# Side-chain swaps in a minibinder against a stage 0 sporulation protein A homolog

The target is a stage 0 sporulation protein A homolog from Clostridiaceae.

Target sequence: MNDTQKNILVVDDSASIRTFIRLILEDANYNVCEASNGEEGIEVYKKSGNIDLIITDIFMPRKSGLELVVELREEYKDINIIVFSDGGKNNFSNELGICEALGATYFIKKELINDELIKLVNKVFVK

Starting binder sequence: QSELEERLYRVGKKAMTAKSEEEALAALREFRKVRKEEGGVPVFLEFFRNIKNPEEQKVAAALLILYLAASQ

Modelled complex:
């Protein structure tokens, strides 16, 4: 029933991070679109018409990843979103604890991308 | 407005420090109340535009998780 390859939009202001994520996702047979900021992300999402998952950094310059998430979620309620952040260095974050407590799979720390990204993406699409 | 912003901040801090499913769900319930009020989503966005320090960044991340959970 779901033989169509899933389309993932990756939004981050770092080209090296986007390339890193793209290679991981494409190796797992996902199709990847990219954007360098929130404004571009919204444009790509609307132009494509078939994005199944957005993976975005939340603190990009200009139209932040947070604004992207809220704008798209208010308009398109069924969209799957994973956010990532540089959350380990200068603060402790309880984001994973909150996600586990609520049964939600919406957050990943950037330093865990290589180890955890595909597991999280698979959970989003299988469940 | 100012009152709604203070409530939102407190809800985010509650979520940030939650140590159990019960505490996380309580924060989510409070977030849903704030979200339902007129101006709740605009105030939520304005909080993120005005982040000034790492503590507020942590609160913002917690609020985003609550927002995503509330939208399911």
């Amino acid at each position: 029933m779901n033989d169509t390859q899933k389309n993932i939009l990756v939004v981050d202001d770092s080209a090296s991070i986007r390339t890193f994520i793209r290679l991981i996702l494409e190796d797992a047979n996902y199709n990847v679109c990219e954007a360098s900021n929130g404004e571009e992300g919204i444009e790509v999402y609307k132009k494509s018409g078939n994005i199944d998952l957005i993976i975005t950094d939340i603190f990009m310059p200009r139209k932040s990843g947070l604004e992207l998430v809220v704008e798209l979620r208010e308009e398109y309620k069924d969209i799957n979103i994973i956010v990532f952040s540089d959350g380990g260095k200068n603060n402790f974050s309880n984001e994973l604890g909150i996600c586990e407590a609520l049964g939600a799979t919406y957050f990943i720390k950037k330093e865990l991308i290589n180890d955890e990204l595909i597991k999280l993406v698979n959970k989003v699409f299988v469940k | 407005q100012s009152e709604l912003e203070e409530r939102l901040y407190r809800v985010g801090k509650k979520a940030m420090t939650a140590k159990s499913e019960e505490e996380a769900l309580a924060a989510l319930r409070e977030f849903r109340k704030v979200r339902k009020e007129e101006g709740g989503v605009p105030v939520f966005l304005e909080f993120f535009r005005n982040i000034k320090n790492p503590e507020e960044q942590k609160v913002a991340a917690a609020l985003l998780i609550l927002y995503l959970a509330a939208s399911q």

Every structure and binding outcome here comes from computation rather than experiment.

## Helix 4 and the start of helix 2

One would expect the Lys58→Met + Leu68→Ile mutant to bind more weakly than the starting design, our first reference. In the reference's helix 4, Lys58 rests against target Asn91, and Leu68 against target Ile81 and Tyr106. The mutant cannot be placed reliably on the target, so its contacts are unknown. Isoleucine branches closer to the backbone than leucine and may fit differently, but neither swap is isolated.

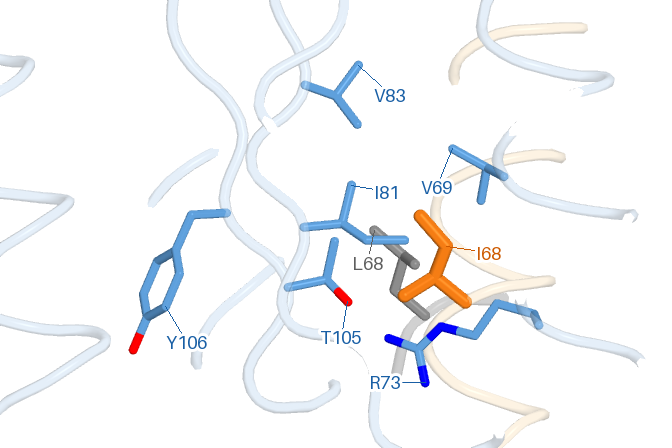
Leu68→Ile near target Ile81 and Tyr106, with the old side chain in gray, the new one in orange and target residues in blue. Here and below, any dashes link polar atoms that lie close in one sampled model; the description keeps to bonds found in a majority of the models.

With Pro54→Glu + Ala61→Val on the binder, predicted affinity rises greatly. In helix 4, Ala61 touches only target Glu95, whereas valine also reaches Ile58, Phe59 and Phe107. Binder Pro54 grazes target Asn90, and its replacement has no stable partner. Elsewhere, binder Arg49 gains a salt bridge to target Glu71 but nears the like-charged Lys63, while binder Leu64 and Gln72 lose some packing. Valine filling a hydrophobic hollow is a plausible explanation, though the credit belongs to the pair. Both swaps enter the reference.

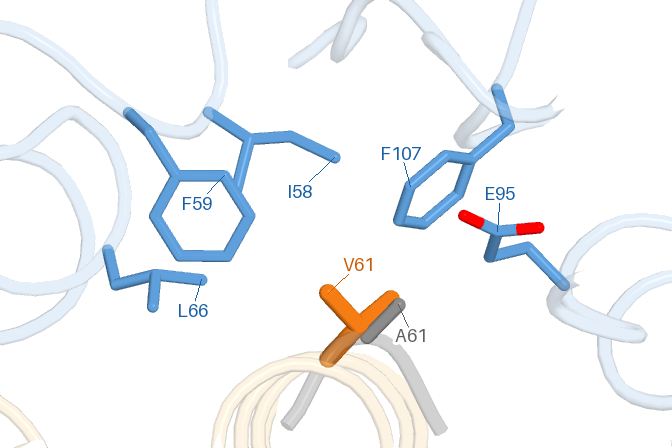
Ala61→Val among target Ile58, Phe59, Glu95 and Phe107.

The Ala18→His + Glu21→Met mutant is predicted to bind far worse. Binder Ala18, in the loop before helix 2, skims target Asn94, and Glu21, on that helix, lies against target Ala101. No trustworthy arrangement emerges for the mutant. A histidine ring might crowd the loop, but there are no new contacts to confirm this.

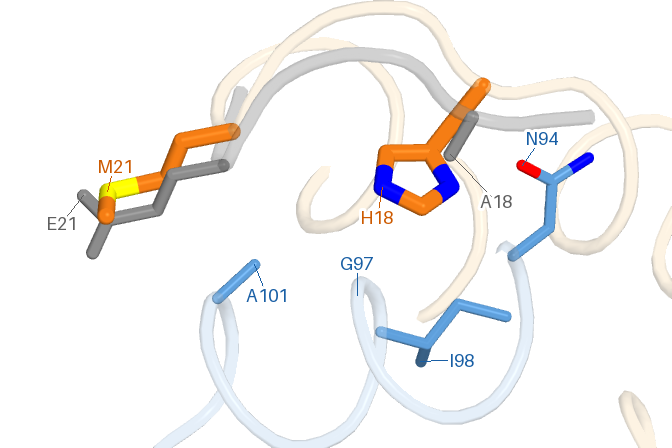
Ala18→His + Glu21→Met beside target Asn94, Ile98 and Ala101.

## Helix 3 and its neighbors on helix 4

The binder next receives Leu45→Lys + Phe48→Leu, and the computed outcome is a decline in binding. On helix 3, Leu45 contacts target Val70 and Glu71; lysine keeps Val70 and shifts to Glu74. Binder Leu48 meets the same target Leu66 and Val70 as the phenylalanine does. Binder Arg49 loses its bridge to target Glu71 and its packing on Glu67, although it also moves away from Lys63. Thinner hydrophobic cover and the lost bridge could both contribute.

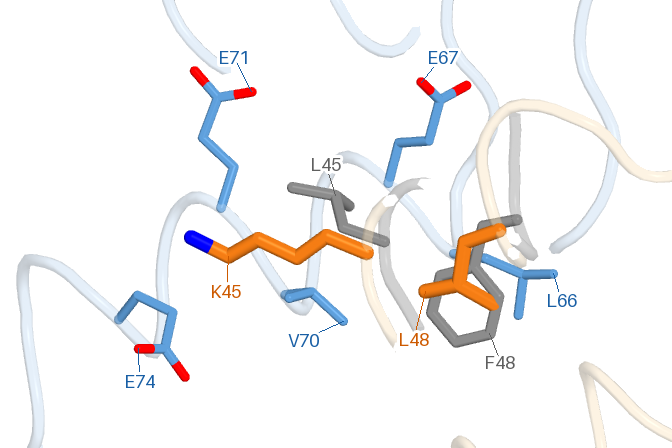
Leu45→Lys + Phe48→Leu facing target Leu66, Val70, Glu71 and Glu74.

Pro42→His + Leu64→Met versus the reference gives a large predicted advantage to the reference. Pro42 in helix 3 sits against target Glu74, while histidine finds no lasting contact. In helix 4, methionine keeps leucine's partners, target Leu66 and Val69. Binder Met16 and Ala62 pick up target Phe92, and binder Val61 lets go of target Glu95. These mixed changes do not readily explain so large a drop.

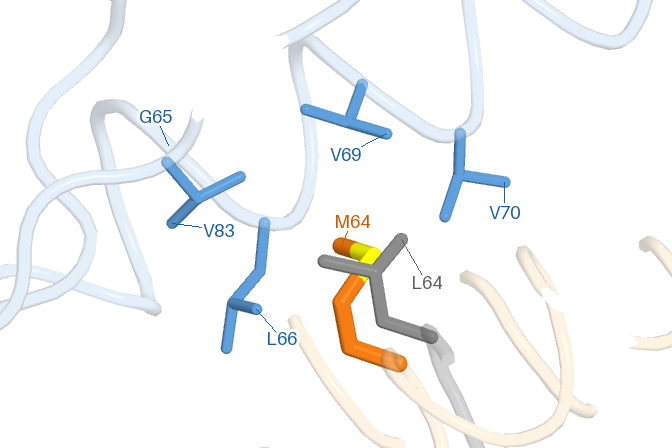
Leu64→Met near target Leu66, Val69 and Val83.

Pro42→Arg + Ala62→Trp is likely a major setback for modelled binding. The proline facing target Glu74 is again replaced, and Ala62 in helix 4, which only brushes target Ile98, becomes the bulkiest residue available. The mutant's position on the target is uncertain. Tryptophan may lack room, since a light contact need not mean an empty pocket, but losing the proline could matter as much.

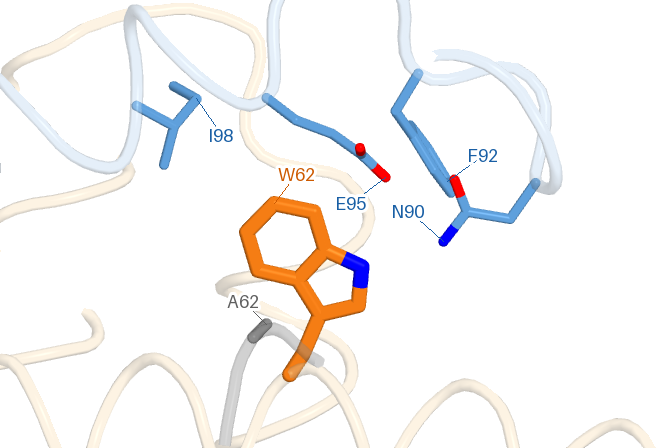
Ala62→Trp near target Phe92, Glu95 and Ile98.

## Helix 1 and the length of helix 4

Compared with the reference, Met16→Val + Leu66→Ala is expected to hold the target more weakly. Met16 in helix 1 makes a backbone hydrogen bond to target Asn94; valine lacks it and merely grazes Asn94 and Glu95. In helix 4, the binder's own Leu66 has a faint contact with target Leu102 that alanine loses. Added packing by binder Ala24, Leu64 and Gln72 does not compensate. Valine, a poor helix former, may disturb the backbone bond, though the second swap clouds that reading.

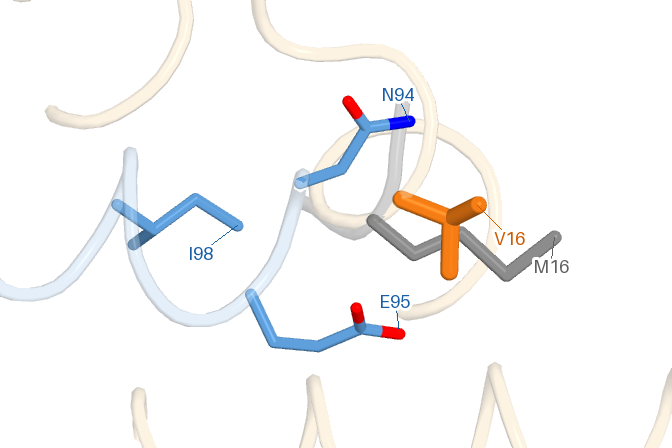
Met16→Val beside target Asn94, Glu95 and Ile98.

With Glu54→Met + Leu68→Val, both in helix 4, computed affinity falls sharply. Position 54 has no persistent target contact either way. Binder Leu68 lies against target Tyr106 and makes a backbone hydrogen bond to it, while valine instead meets target Arg73 and Thr105. Binder Leu45 and Arg49 also lose packing. Both mutants with a β-branched residue at 68 fare poorly, suggesting that leucine's shape matters, although each carries another swap.

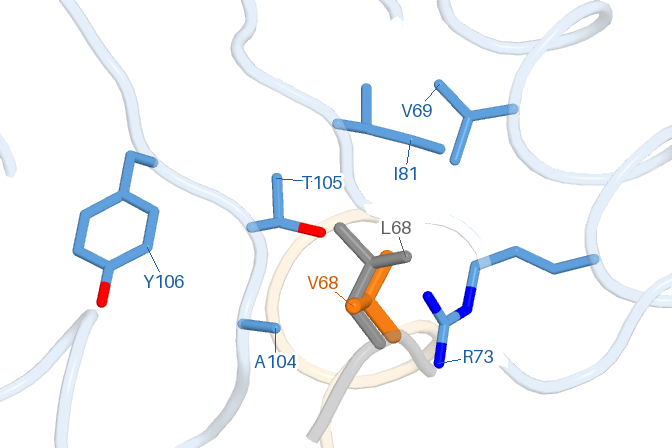
Leu68→Val among target Arg73, Thr105 and Tyr106.

The Met16→Ala + Val61→Thr mutant is modelled as a worse binder. Here binder Ala16 only skims target Asn94 and Ile98, without the backbone bond. Binder Thr61 retains target Glu95 and Phe107 but loses Ile58 and Phe59. Threonine resembles valine with a hydroxyl in place of a methyl group, which probably suits these nonpolar neighbors less well.

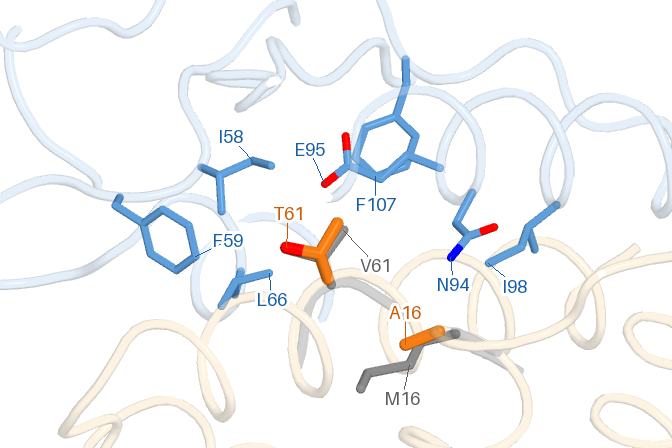
Met16→Ala + Val61→Thr with target Ile58, Phe59, Asn94 and Phe107.

Met16→Ala is now made alone, and the predicted result is an improvement. Alanine keeps the backbone hydrogen bond to target Asn94, a bond that needs no long side chain. Binder Ile65 loses contact with target Ile98, so the contacts do not explain the gain. The comparison does point to Val61→Thr as the liability in the previous pair. Ala16 joins the reference.

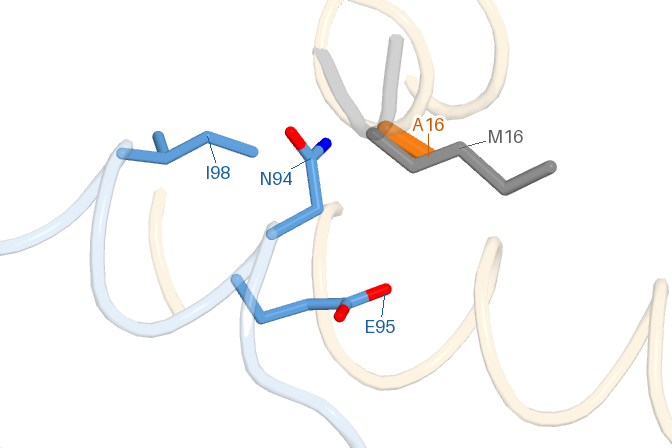
Met16→Ala beside target Asn94, Glu95 and Ile98.

## Around target Glu74 and Ala101

Setting Pro42→Glu against the reference, the predicted advantage goes to the reference. Binder Pro42 now contacts target Val70 and Glu74, and glutamate holds neither. Binder Leu68 also slips from target Tyr106 to Thr105. Repulsion from Glu74 is possible, but the histidine and arginine mutants lose too, so the loss of proline's compact, rigid ring is a reason that better fits all three.

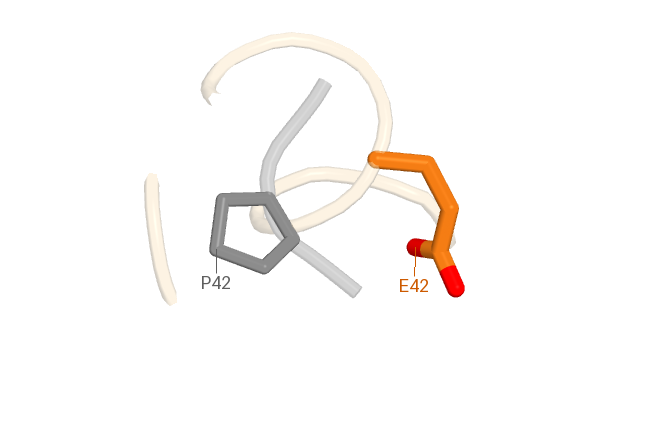
Pro42→Glu, with the old binder laid onto the new pose and no target residue near enough to draw.

Glu21→Lys + Arg35→His, both in helix 2, is likely a step back in computed binding. Lysine touches target Ala101 just as glutamate does. Binder Arg35 forms a salt bridge with target Glu74, which the shorter, mostly neutral histidine does not reproduce. That loss is the likelier cause, and renewed contact between binder Ile65 and target Ile98 does not offset it.

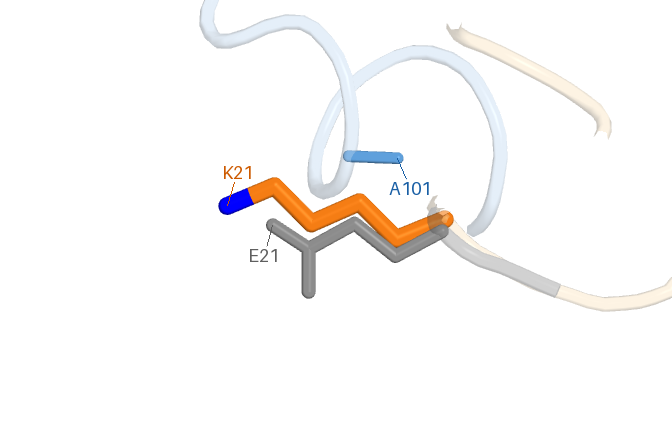
Glu21→Lys next to target Ala101.

## Around target Asn91 and Phe92, and the interface rim

One would expect Phe44→Leu + Lys58→Ser to bind more tightly than the reference. Lys58 in helix 4 now leans on target Phe92; serine instead sits against Asn91 and hydrogen bonds to its backbone. In helix 3, Leu44 has a lighter hold on target Val70 than Phe44, while binder Phe48 gains contact there. A short hydroxyl side chain may anchor the target loop better than a flexible lysine, but the swaps are not tested separately. Both pass into the reference.

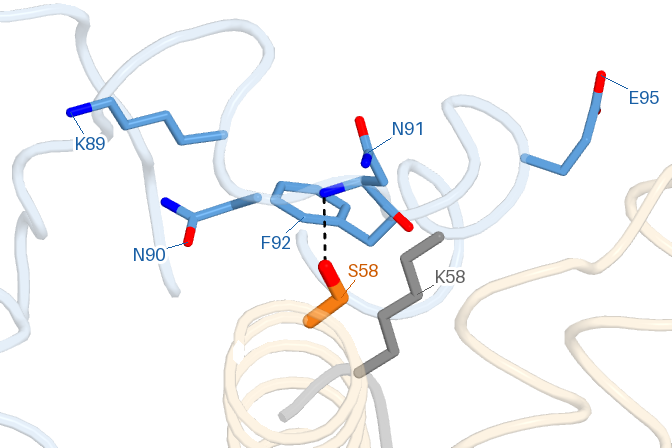
Lys58→Ser beside target Asn90, Asn91 and Phe92.

With Glu21→Lys alone, predicted affinity roughly matches the reference. Binder Glu21 has no stable partner at this stage, and lysine reaches target Ala101. Binder Ala18 gains a backbone hydrogen bond to target Asn94, and Ser58 shifts its packing from target Asn91 to Phe92. The tolerated charge reversal supports blaming Arg35→His for the earlier decline. The swap is not kept.

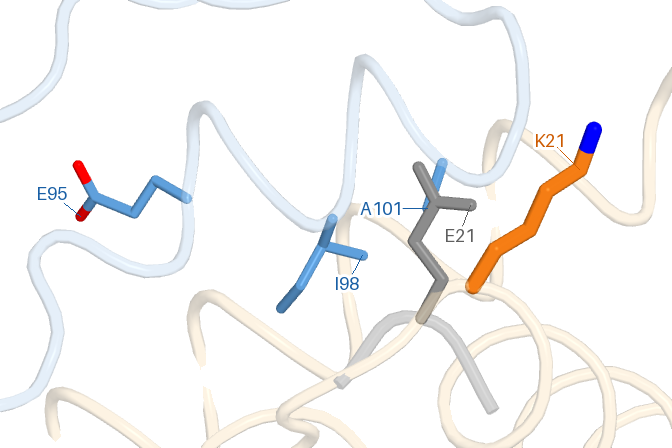
Glu21→Lys near target Glu95, Ile98 and Ala101.

The Ile65→Arg + Ser71→Glu mutant is predicted to bind much worse. In helix 4, Ile65 nestles against target Phe92, Cys99 and Phe107, while Ser71 just reaches target Arg73. The mutant yields no dependable bound structure. Burying arginine's charge among nonpolar groups would be costly, a reasonable explanation that this pair cannot establish.

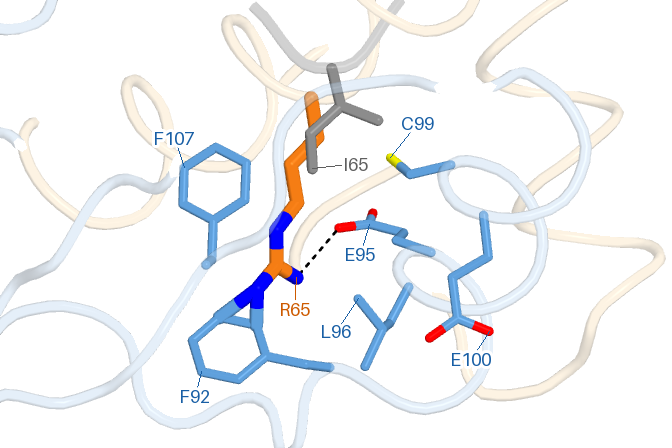
Ile65→Arg among target Phe92, Cys99 and Phe107.

The swap Ile51→Leu is made in the loop between helices 3 and 4, and modelled binding is essentially unchanged. Either side chain makes only glancing contact with target Phe59 and Leu66, so branching probably matters little here. Binder Ala18 gains a backbone bond to target Asn94, while Ser58 loses packing against target Asn91. The reference keeps isoleucine.

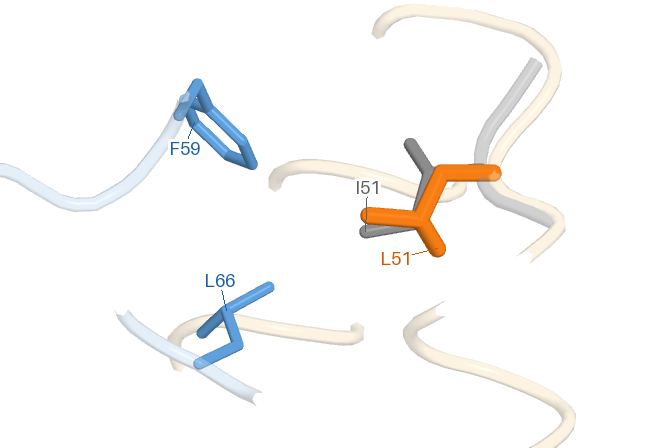
Ile51→Leu near target Phe59 and Leu66.

## The whole interface

The best design carries Met16→Ala + Phe44→Leu + Pro54→Glu + Lys58→Ser + Ala61→Val. It is predicted to bind far better than the start, and its interface is modelled with confidence.

Final binder sequence: QSELEERLYRVGKKAATAKSEEEALAALREFRKVRKEEGGVPVLLEFFRNIKNEEEQSVAVALLILYLAASQ

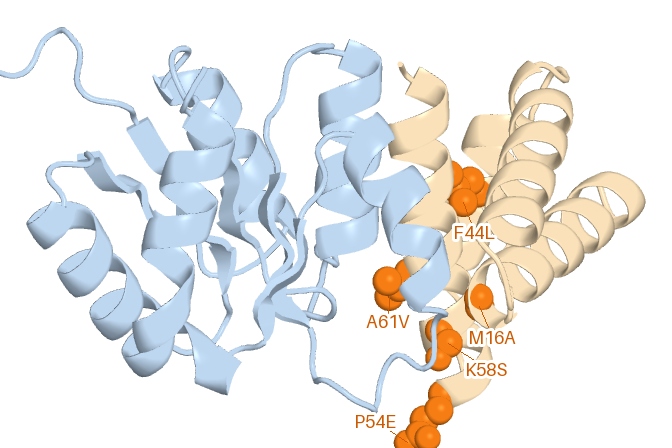
The final complex, with the target in pale blue, the binder in pale orange and the side chains that differ from the start as orange spheres.

The predictions favor a nonpolar face on binder helix 4. In the final model, Val61 meets target Ile58, Phe92 and Phe107; Ile65 meets target Phe92, Cys99 and Phe107; and Leu64 and Leu68 share target Val69. On helix 3, Leu45 and Phe48 cover target Val70, and on helix 2, Leu28, never varied, rests on target Leu102.

Around this core they favor specific polar partners: binder Arg35 for target Glu74, and Ser58, adopted together with Leu44, for the backbone of target Asn91. Binder Arg49 bridges to target Glu67 and Glu71, and Tyr67 hydrogen bonds to target Glu74, though neither is tested by a swap. Alanine is preferred at binder position 16 and proline at 42, while 21 and 51 tolerate the single swaps tried.

The predictions argue against glutamate at binder position 42 and, less directly, threonine at 61 and histidine at 35. On the weaker evidence of paired swaps alone, they also discourage charge at 45 or 65, a smaller residue at 48, great bulk at 62, and β-branching at 16 or 68.